The target is an archaeal RNA-processing protein, or possibly one domain of it. Its binding site spans several helices, together with neighbouring strands and loops.

Target sequence: MKQNTDHPLGKAEDGKAEEHSETGQPLQPLQQPHPSRQSQSQDELQYSYELKIPKERIAVLIGKEGVVKADIETSTNSKLNIDSEEGDVIITGTDTIGMFSARDVVRAIGRGVNPDIALRLLKPDYCVEIINLKEHLGDASIKKLMRLKGRIIGAEGKARRTIEELTESSICVYGKTITMIGEIQNVSVARRAVESLLAGSPHASVYSWLEKNKRTMKERKVQQSLGL

Starting design, an 82-residue helical minibinder: MSKEEFKNYLGLMMFDVEDKFGVKALLQFLYFVDERIGEIKTKEDLEAVHNEFNAKKENGEIDDLTLEQQEQALRVFKSLEQ

This is the structural model for those sequences.
Amino acid sequence: MKQNTDHPLGKAEDGKAEEHSETGQPLQPLQQPHPSRQSQSQDELQYSYELKIPKERIAVLIGKEGVVKADIETSTNSKLNIDSEEGDVIITGTDTIGMFSARDVVRAIGRGVNPDIALRLLKPDYCVEIINLKEHLGDASIKKLMRLKGRIIGAEGKARRTIEELTESSICVYGKTITMIGEIQNVSVARRAVESLLAGSPHASVYSWLEKNKRTMKERKVQQSLGL
Amino acid sequence: MSKEEFKNYLGLMMFDVEDKFGVKALLQFLYFVDERIGEIKTKEDLEAVHNEFNAKKENGEIDDLTLEQQEQALRVFKSLEQ
Repeated sequence: MKQNTDHPLGKAEDGKAEEHSETGQPLQPLQQPHPSRQSQSQDELQYSYELKIPKERIAVLIGKEGVVKADIETSTNSKLNIDSEEGDVIITGTDTIGMFSARDVVRAIGRGVNPDIALRLLKPDYCVEIINLKEHLGDASIKKLMRLKGRIIGAEGKARRTIEELTESSICVYGKTITMIGEIQNVSVARRAVESLLAGSPHASVYSWLEKNKRTMKERKVQQSLGL
Repeated sequence: MSKEEFKNYLGLMMFDVEDKFGVKALLQFLYFVDERIGEIKTKEDLEAVHNEFNAKKENGEIDDLTLEQQEQALRVFKSLEQ
């Protein structure tokens, strides 16, 4: 249904409940066919999930000679049906865990991530988080948006690279979003760092906290490798 | 319920939770399910756990995970990929 602001579920209103800046869309999992409907025959249940990505990212999703699309399909045992005119991608398959990974890869590519990095989401421990800067800004001006993006990127990209190094994650700033990819624990930390910078925390304070967190996590890995 | 059915229903619920509440909530959900795994025998049991999670998350009643709890959630996630 809607993402994080909705709930007028089942209410027979006019449907003009809120005005979001964008009316499109959303999310298809809630509307995906229920297993009982798709099992019409016997077989394996067929599931589907639809999402949109920017039209200019469709060619990147397909890749040279379809290699990226084929890699996703093979690795997740799913099928991608792509409508390049509207940016619609329909993922179908019989394995909802594989489809979850496929959706993450497609979504990451849609937010500007290079396929080599996005395909890391096929690893079991990897996840993606996307911060929508519009939600942090409301209807704020483009000038404020560019300032926030500049805080995350930093001079010559140094802030972004420092966060990536300290969290072992990948960060992509694209349009009005910031996308973070990495192992689940690392992405959680990277998101906290990015949120702190967006809230105005000094870069030095954020880096100091990230350094401390990195030492703590390293110590736990040593203890785990010793079986303790 | 078969292990294959459990995985597929859980996967649908993962889509739902992430779409409604974001990736952080996904780990919280997996942890929530794991705490109750011994009570889940049927599809209806899993649906009840899913509905309870969504209701509590909407009400602000789901706590942030500690690092140890995040590790448990990761173990649940990793076990789904076997």

All structures and binding effects here are computed, not measured in a laboratory. Each variant is made from, and compared with, the best design so far, called the working design.

## Variant 1: L74A

L74A is predicted to leave the binder holding the target more tightly. In binder helix 4, Leu74 rests against target Ile184, whereas alanine meets Gln185. The pose shifts: binder Phe77 reaches target Asp125 and Ile184, and binder Glu81 hydrogen-bonds to the Asp125 backbone. The smaller side chain may let the helix settle better. L74A is carried forward.

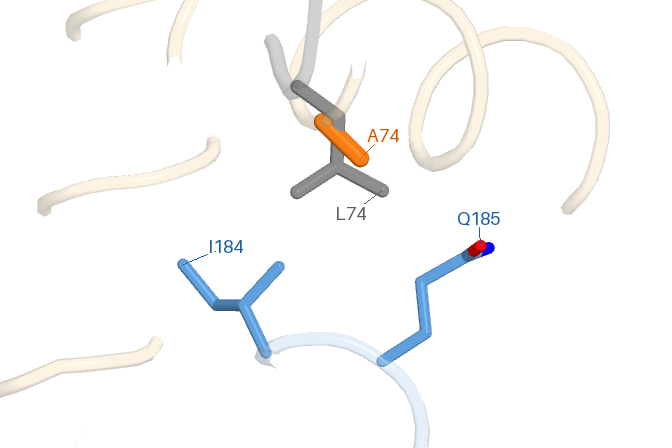
L74A, with the old side chain in gray, the new one in orange, and target Ile184 and Gln185 in blue. Each close-up shows one of several predicted models, with close polar atoms joined by dashes; the discussion ignores those that don't recur across predictions.

## Variant 2: F15E

Here is the call for F15E: predicted binding is sharply down. Phe15, in binder helix 1, nestles among target His34, Pro35, Tyr49, Met99, Phe100 and Arg103. With glutamate, the binder cannot be placed reliably. Burying a charge in this largely nonpolar patch is probably costly, so Phe15 stays.

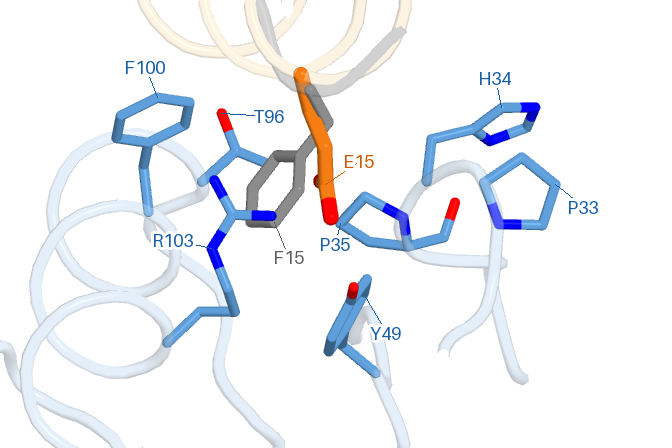
F15E laid onto the earlier pose, with target Pro35, Tyr49, Phe100 and Arg103.

## Variant 3: N8S

Of the working design and the N8S variant, the working design is predicted to bind far better. Asn8, in binder helix 1, hydrogen-bonds to target Thr96 and the backbones of Thr94 and Thr96. Serine keeps only the bond from its own backbone to Thr96. The pose also shifts, and binder Glu81 loses its bond to target Asp125. Which change causes the drop is unclear. Asn8 stays.

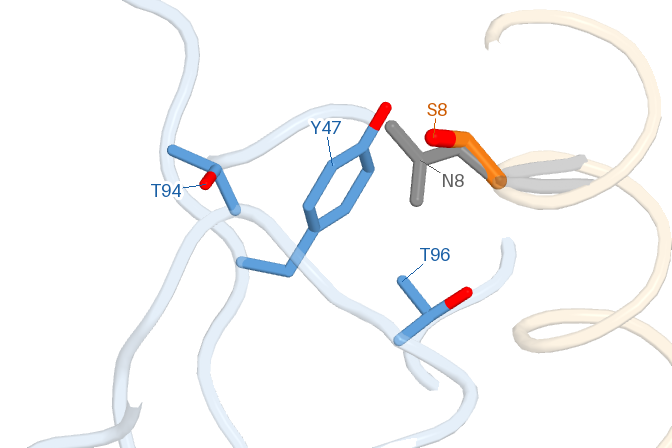
N8S, with the old binder laid onto the new pose, near target Tyr47, Thr94 and Thr96.

## Variant 4: M14F

M14F is expected to loosen binding. Either residue at this helix 1 position touches target Ile97 and Phe100, but binder Phe77, Leu80 and Glu81 lose contacts with target Ile184, Ile97 and Asp125, respectively. Despite some gains elsewhere, the rigid ring may disturb how helix 4 sits. Met14 stays.

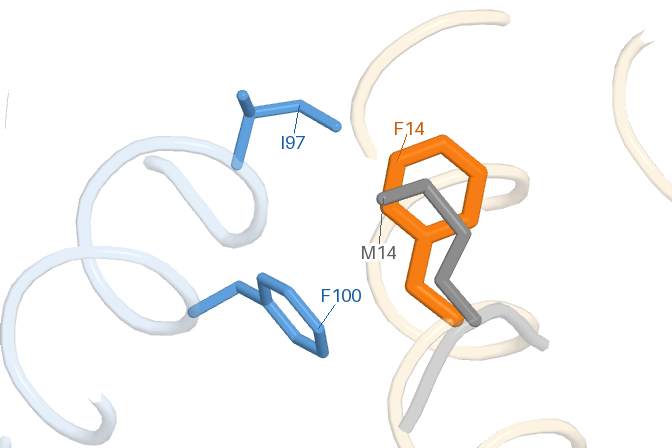
M14F beside target Ile97 and Phe100.

## Variant 5: D19N

For D19N, computed binding is about flat. Asp19, in binder helix 1, touches target Pro33; asparagine instead meets Leu30 and hydrogen-bonds to the Gln31 backbone. Bonds lost at binder Asn8 and Glu81 may offset the gains. The mutation is not kept.

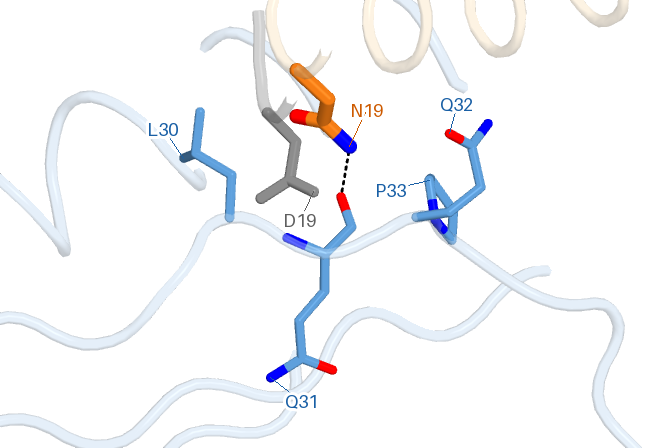
D19N near target Leu30, Gln31 and Pro33.

## Variant 6: E81K

Between the working design and E81K, the better predicted binder is the variant. Glu81, in binder helix 4, touches target Pro124 and bonds to the Asp125 backbone. Lysine keeps Pro124, reaches Ile97 and hydrogen-bonds to the backbones of target Leu121, Lys123 and Tyr126. Its ammonium group probably suits the backbone carbonyls there, to which glutamate cannot donate. E81K joins the working design.

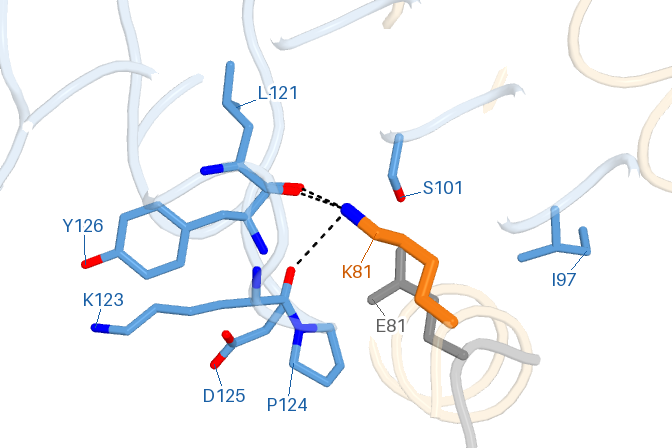
E81K with target Ile97, Leu121, Lys123, Pro124 and Tyr126.

## Variant 7: K24D

K24D is predicted to leave binding about as tight. Lys24, in binder helix 2, only grazes target Glu129. Aspartate forms a hydrogen bond to target Ser188 and a salt bridge with Arg192, which may merely repay the cost of shedding water. Lys24 stays.

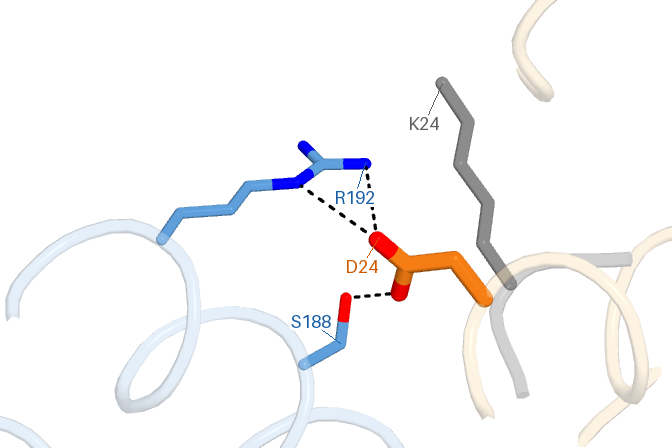
K24D near target Ser188 and Arg192.

## Variant 8: K78T

The call for K78T is that modelled binding holds level. In binder helix 4, lysine and threonine both lie against target Pro124 and Asp125, suggesting that neither length nor charge is essential. The working design is unchanged.

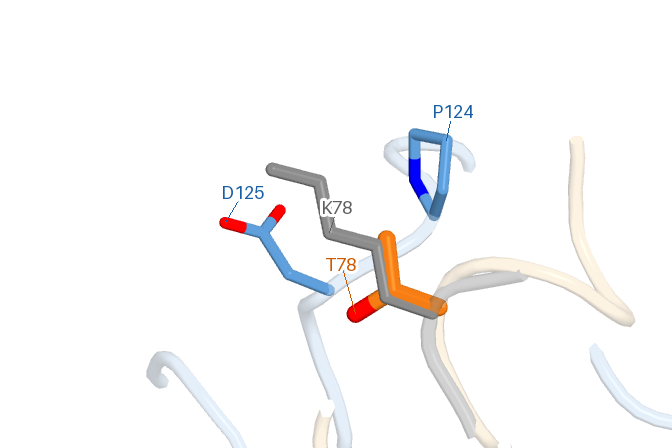
K78T beside target Pro124 and Asp125.

## Variant 9: F15M

Of the working design and F15M, neither is predicted to bind clearly better. Methionine retains the ring's contacts with target Tyr49, Phe100 and Arg103, loses Pro35 and Met99, and bonds through its backbone to Arg103. A flexible hydrophobic side chain apparently serves where glutamate does not. Phe15 stays.

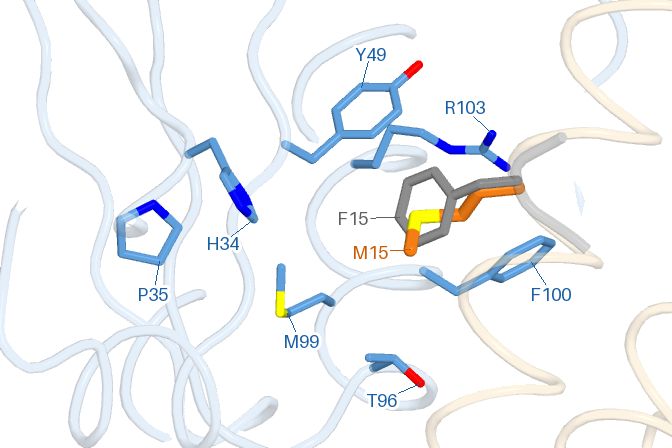
F15M among target Pro35, Tyr49, Met99, Phe100 and Arg103.

## Variant 10: F77Y

F77Y is expected to leave the binder's grip much the same. Both rings, in binder helix 4, contact target Asp125 and Ile184. Tyrosine trades target Cys127 for Tyr126 and bonds to its backbone, while binder Lys81 swaps target Lys123 for Ser101. These exchanges seem to balance, and Phe77 stays.

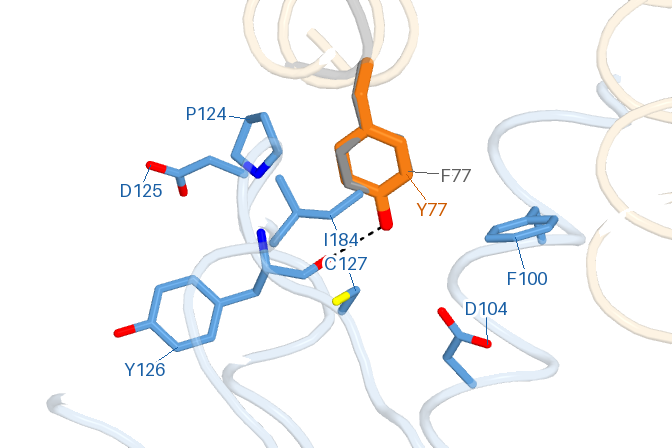
F77Y with target Asp125, Tyr126, Cys127 and Ile184.

## Variant 11: K78G

For K78G, the prediction is essentially flat binding. Glycine gives up most of binder Lys78's contact with target Pro124 and Asp125, while binder Gln70 picks up target Gln185. As with threonine, this suggests that the lysine contributes little. The mutation is not kept.

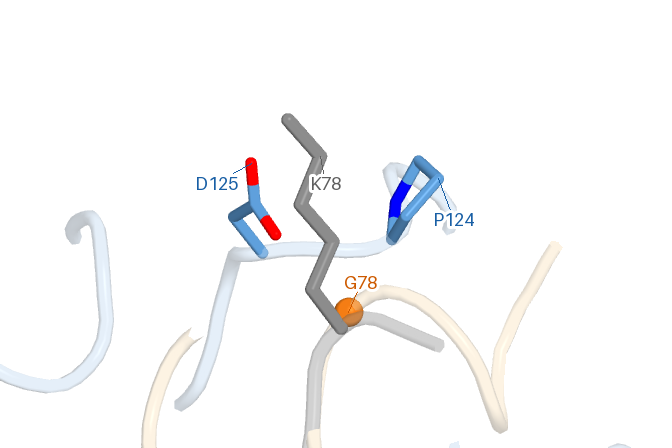
K78G beside target Pro124 and Asp125.

## Variant 12: E18K

Set against the working design, E18K is the better predicted binder. Glu18, in binder helix 1, forms salt bridges with target Arg103 and Arg107 but lies near negative Asp104. Lysine pairs with Asp104, keeps contact with Phe100, and reaches target Cys127 and the Val128 backbone. That pairing and reach plausibly outweigh its closeness to positive Arg107. E18K is carried forward.

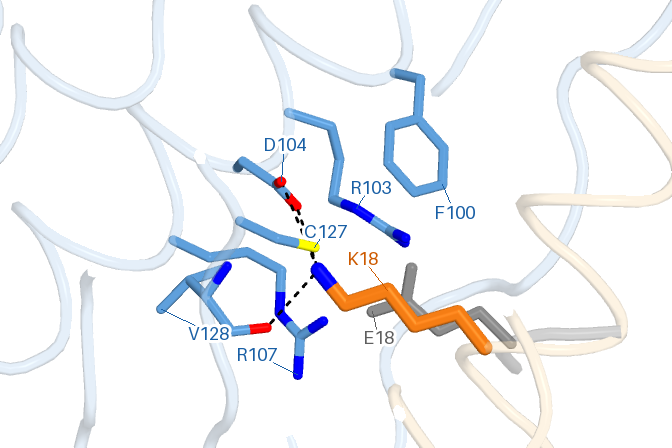
E18K among target Arg103, Asp104, Arg107, Cys127 and Val128.

## Variant 13: N8K

N8K is modelled as binding about as tightly as the working design. Lysine loses binder Asn8's side-chain bonds to target Thr94 and Thr96, but keeps the Tyr47 contact and its own backbone bond to Thr96. Those side-chain bonds appear dispensable in this design. Asn8 stays.

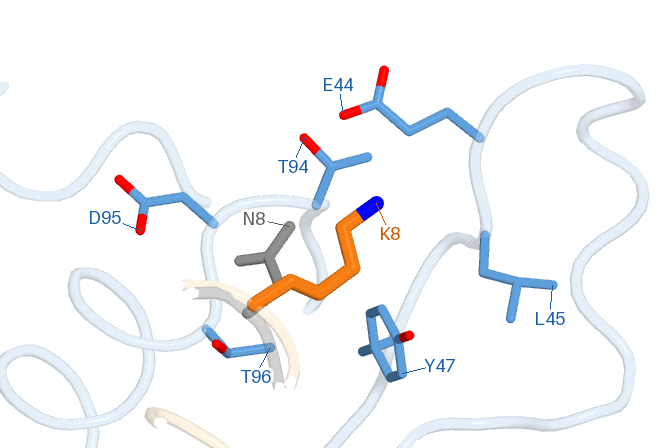
N8K near target Tyr47, Thr94 and Thr96.

## Variant 14: K7I

Here is the call for K7I: expected binding is about level. Lys7, in binder helix 1, only brushes target Thr96 and Ile97. Isoleucine settles against Ile97, but this hydrophobic contact may be too peripheral to matter. Lys7 stays.

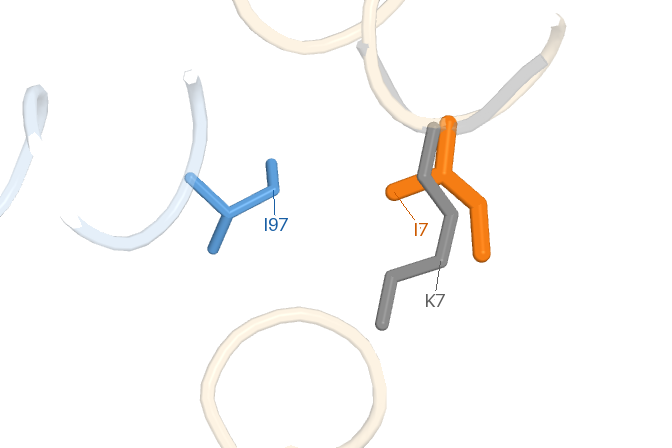
K7I beside target Ile97.

## Variant 15: L12I

Between the working design and L12I, predicted binding favors neither. In binder helix 1, both isomers touch target Tyr47 and Thr96, and isoleucine exchanges Pro35 for Gln32. Similar hydrophobic bulk probably does the same job. Leu12 stays.

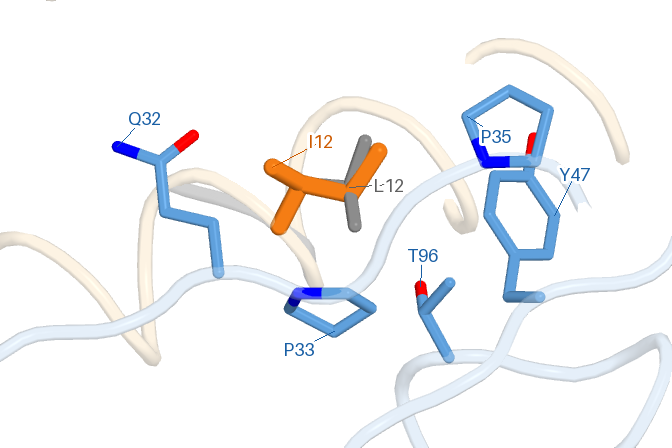
L12I with target Gln32, Pro35, Tyr47 and Thr96.

## Variant 16: N8D

N8D is predicted to leave binding roughly unchanged. Of binder Asn8's contacts, aspartate keeps only the bond from its own backbone to target Thr96. Serine keeps that same bond yet fares far worse, so lost hydrogen bonds alone do not explain N8S; its shifted pose or the earlier working design may matter. Asn8 stays.

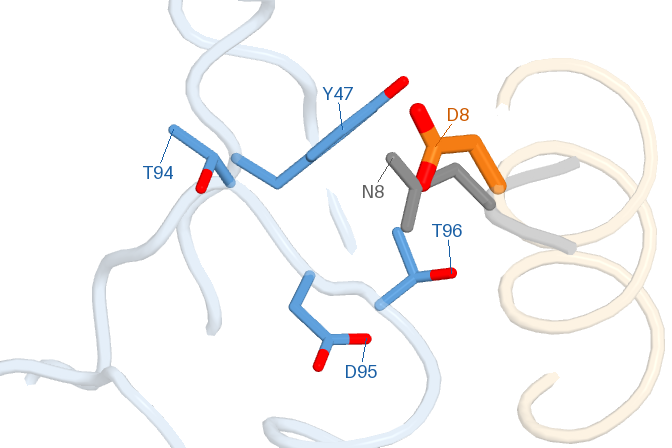
N8D near target Tyr47, Thr94, Asp95 and Thr96.

## The resulting design

The best design overall combines L74A, E81K and E18K. It is predicted to bind far better than the start, with a confidently modelled interface.

Final sequence: MSKEEFKNYLGLMMFDVKDKFGVKALLQFLYFVDERIGEIKTKEDLEAVHNEFNAKKENGEIDDLTLEQQEQAARVFKSLKQ

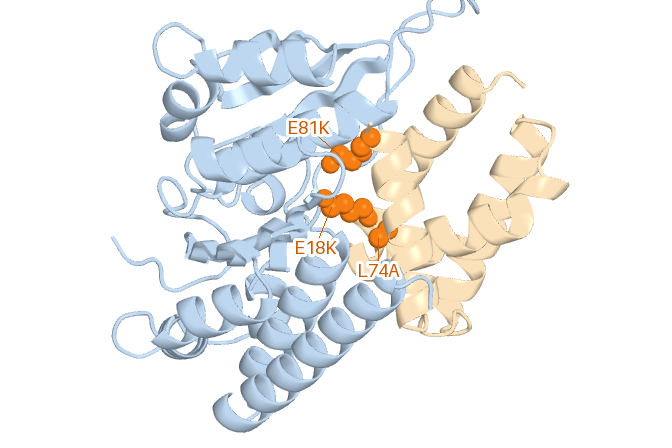
The final complex, with the target pale blue, the binder pale orange, and side chains that differ from the start as orange spheres.

## What the target wants

The predictions favor a hydrophobic core on binder helix 1, around target Phe100. Position 15 takes phenylalanine or methionine, and position 14 prefers methionine to phenylalanine. Beside them, lysine at 18 pairs with target Asp104 and reaches the Val128 backbone.

On binder helix 4, they favor small alanine over leucine at 74, accept phenylalanine or tyrosine at 77 against target Ile184, and prefer lysine at 81 to bond with the backbone around target Pro124. Binder positions 7, 12, 19, 24 and 78 tolerate the substitutions tried, without clear benefit.

The predicted liabilities to avoid in the binder are glutamate at 15, phenylalanine at 14 and serine at 8, although position 8 accepts lysine or aspartate in the later working design.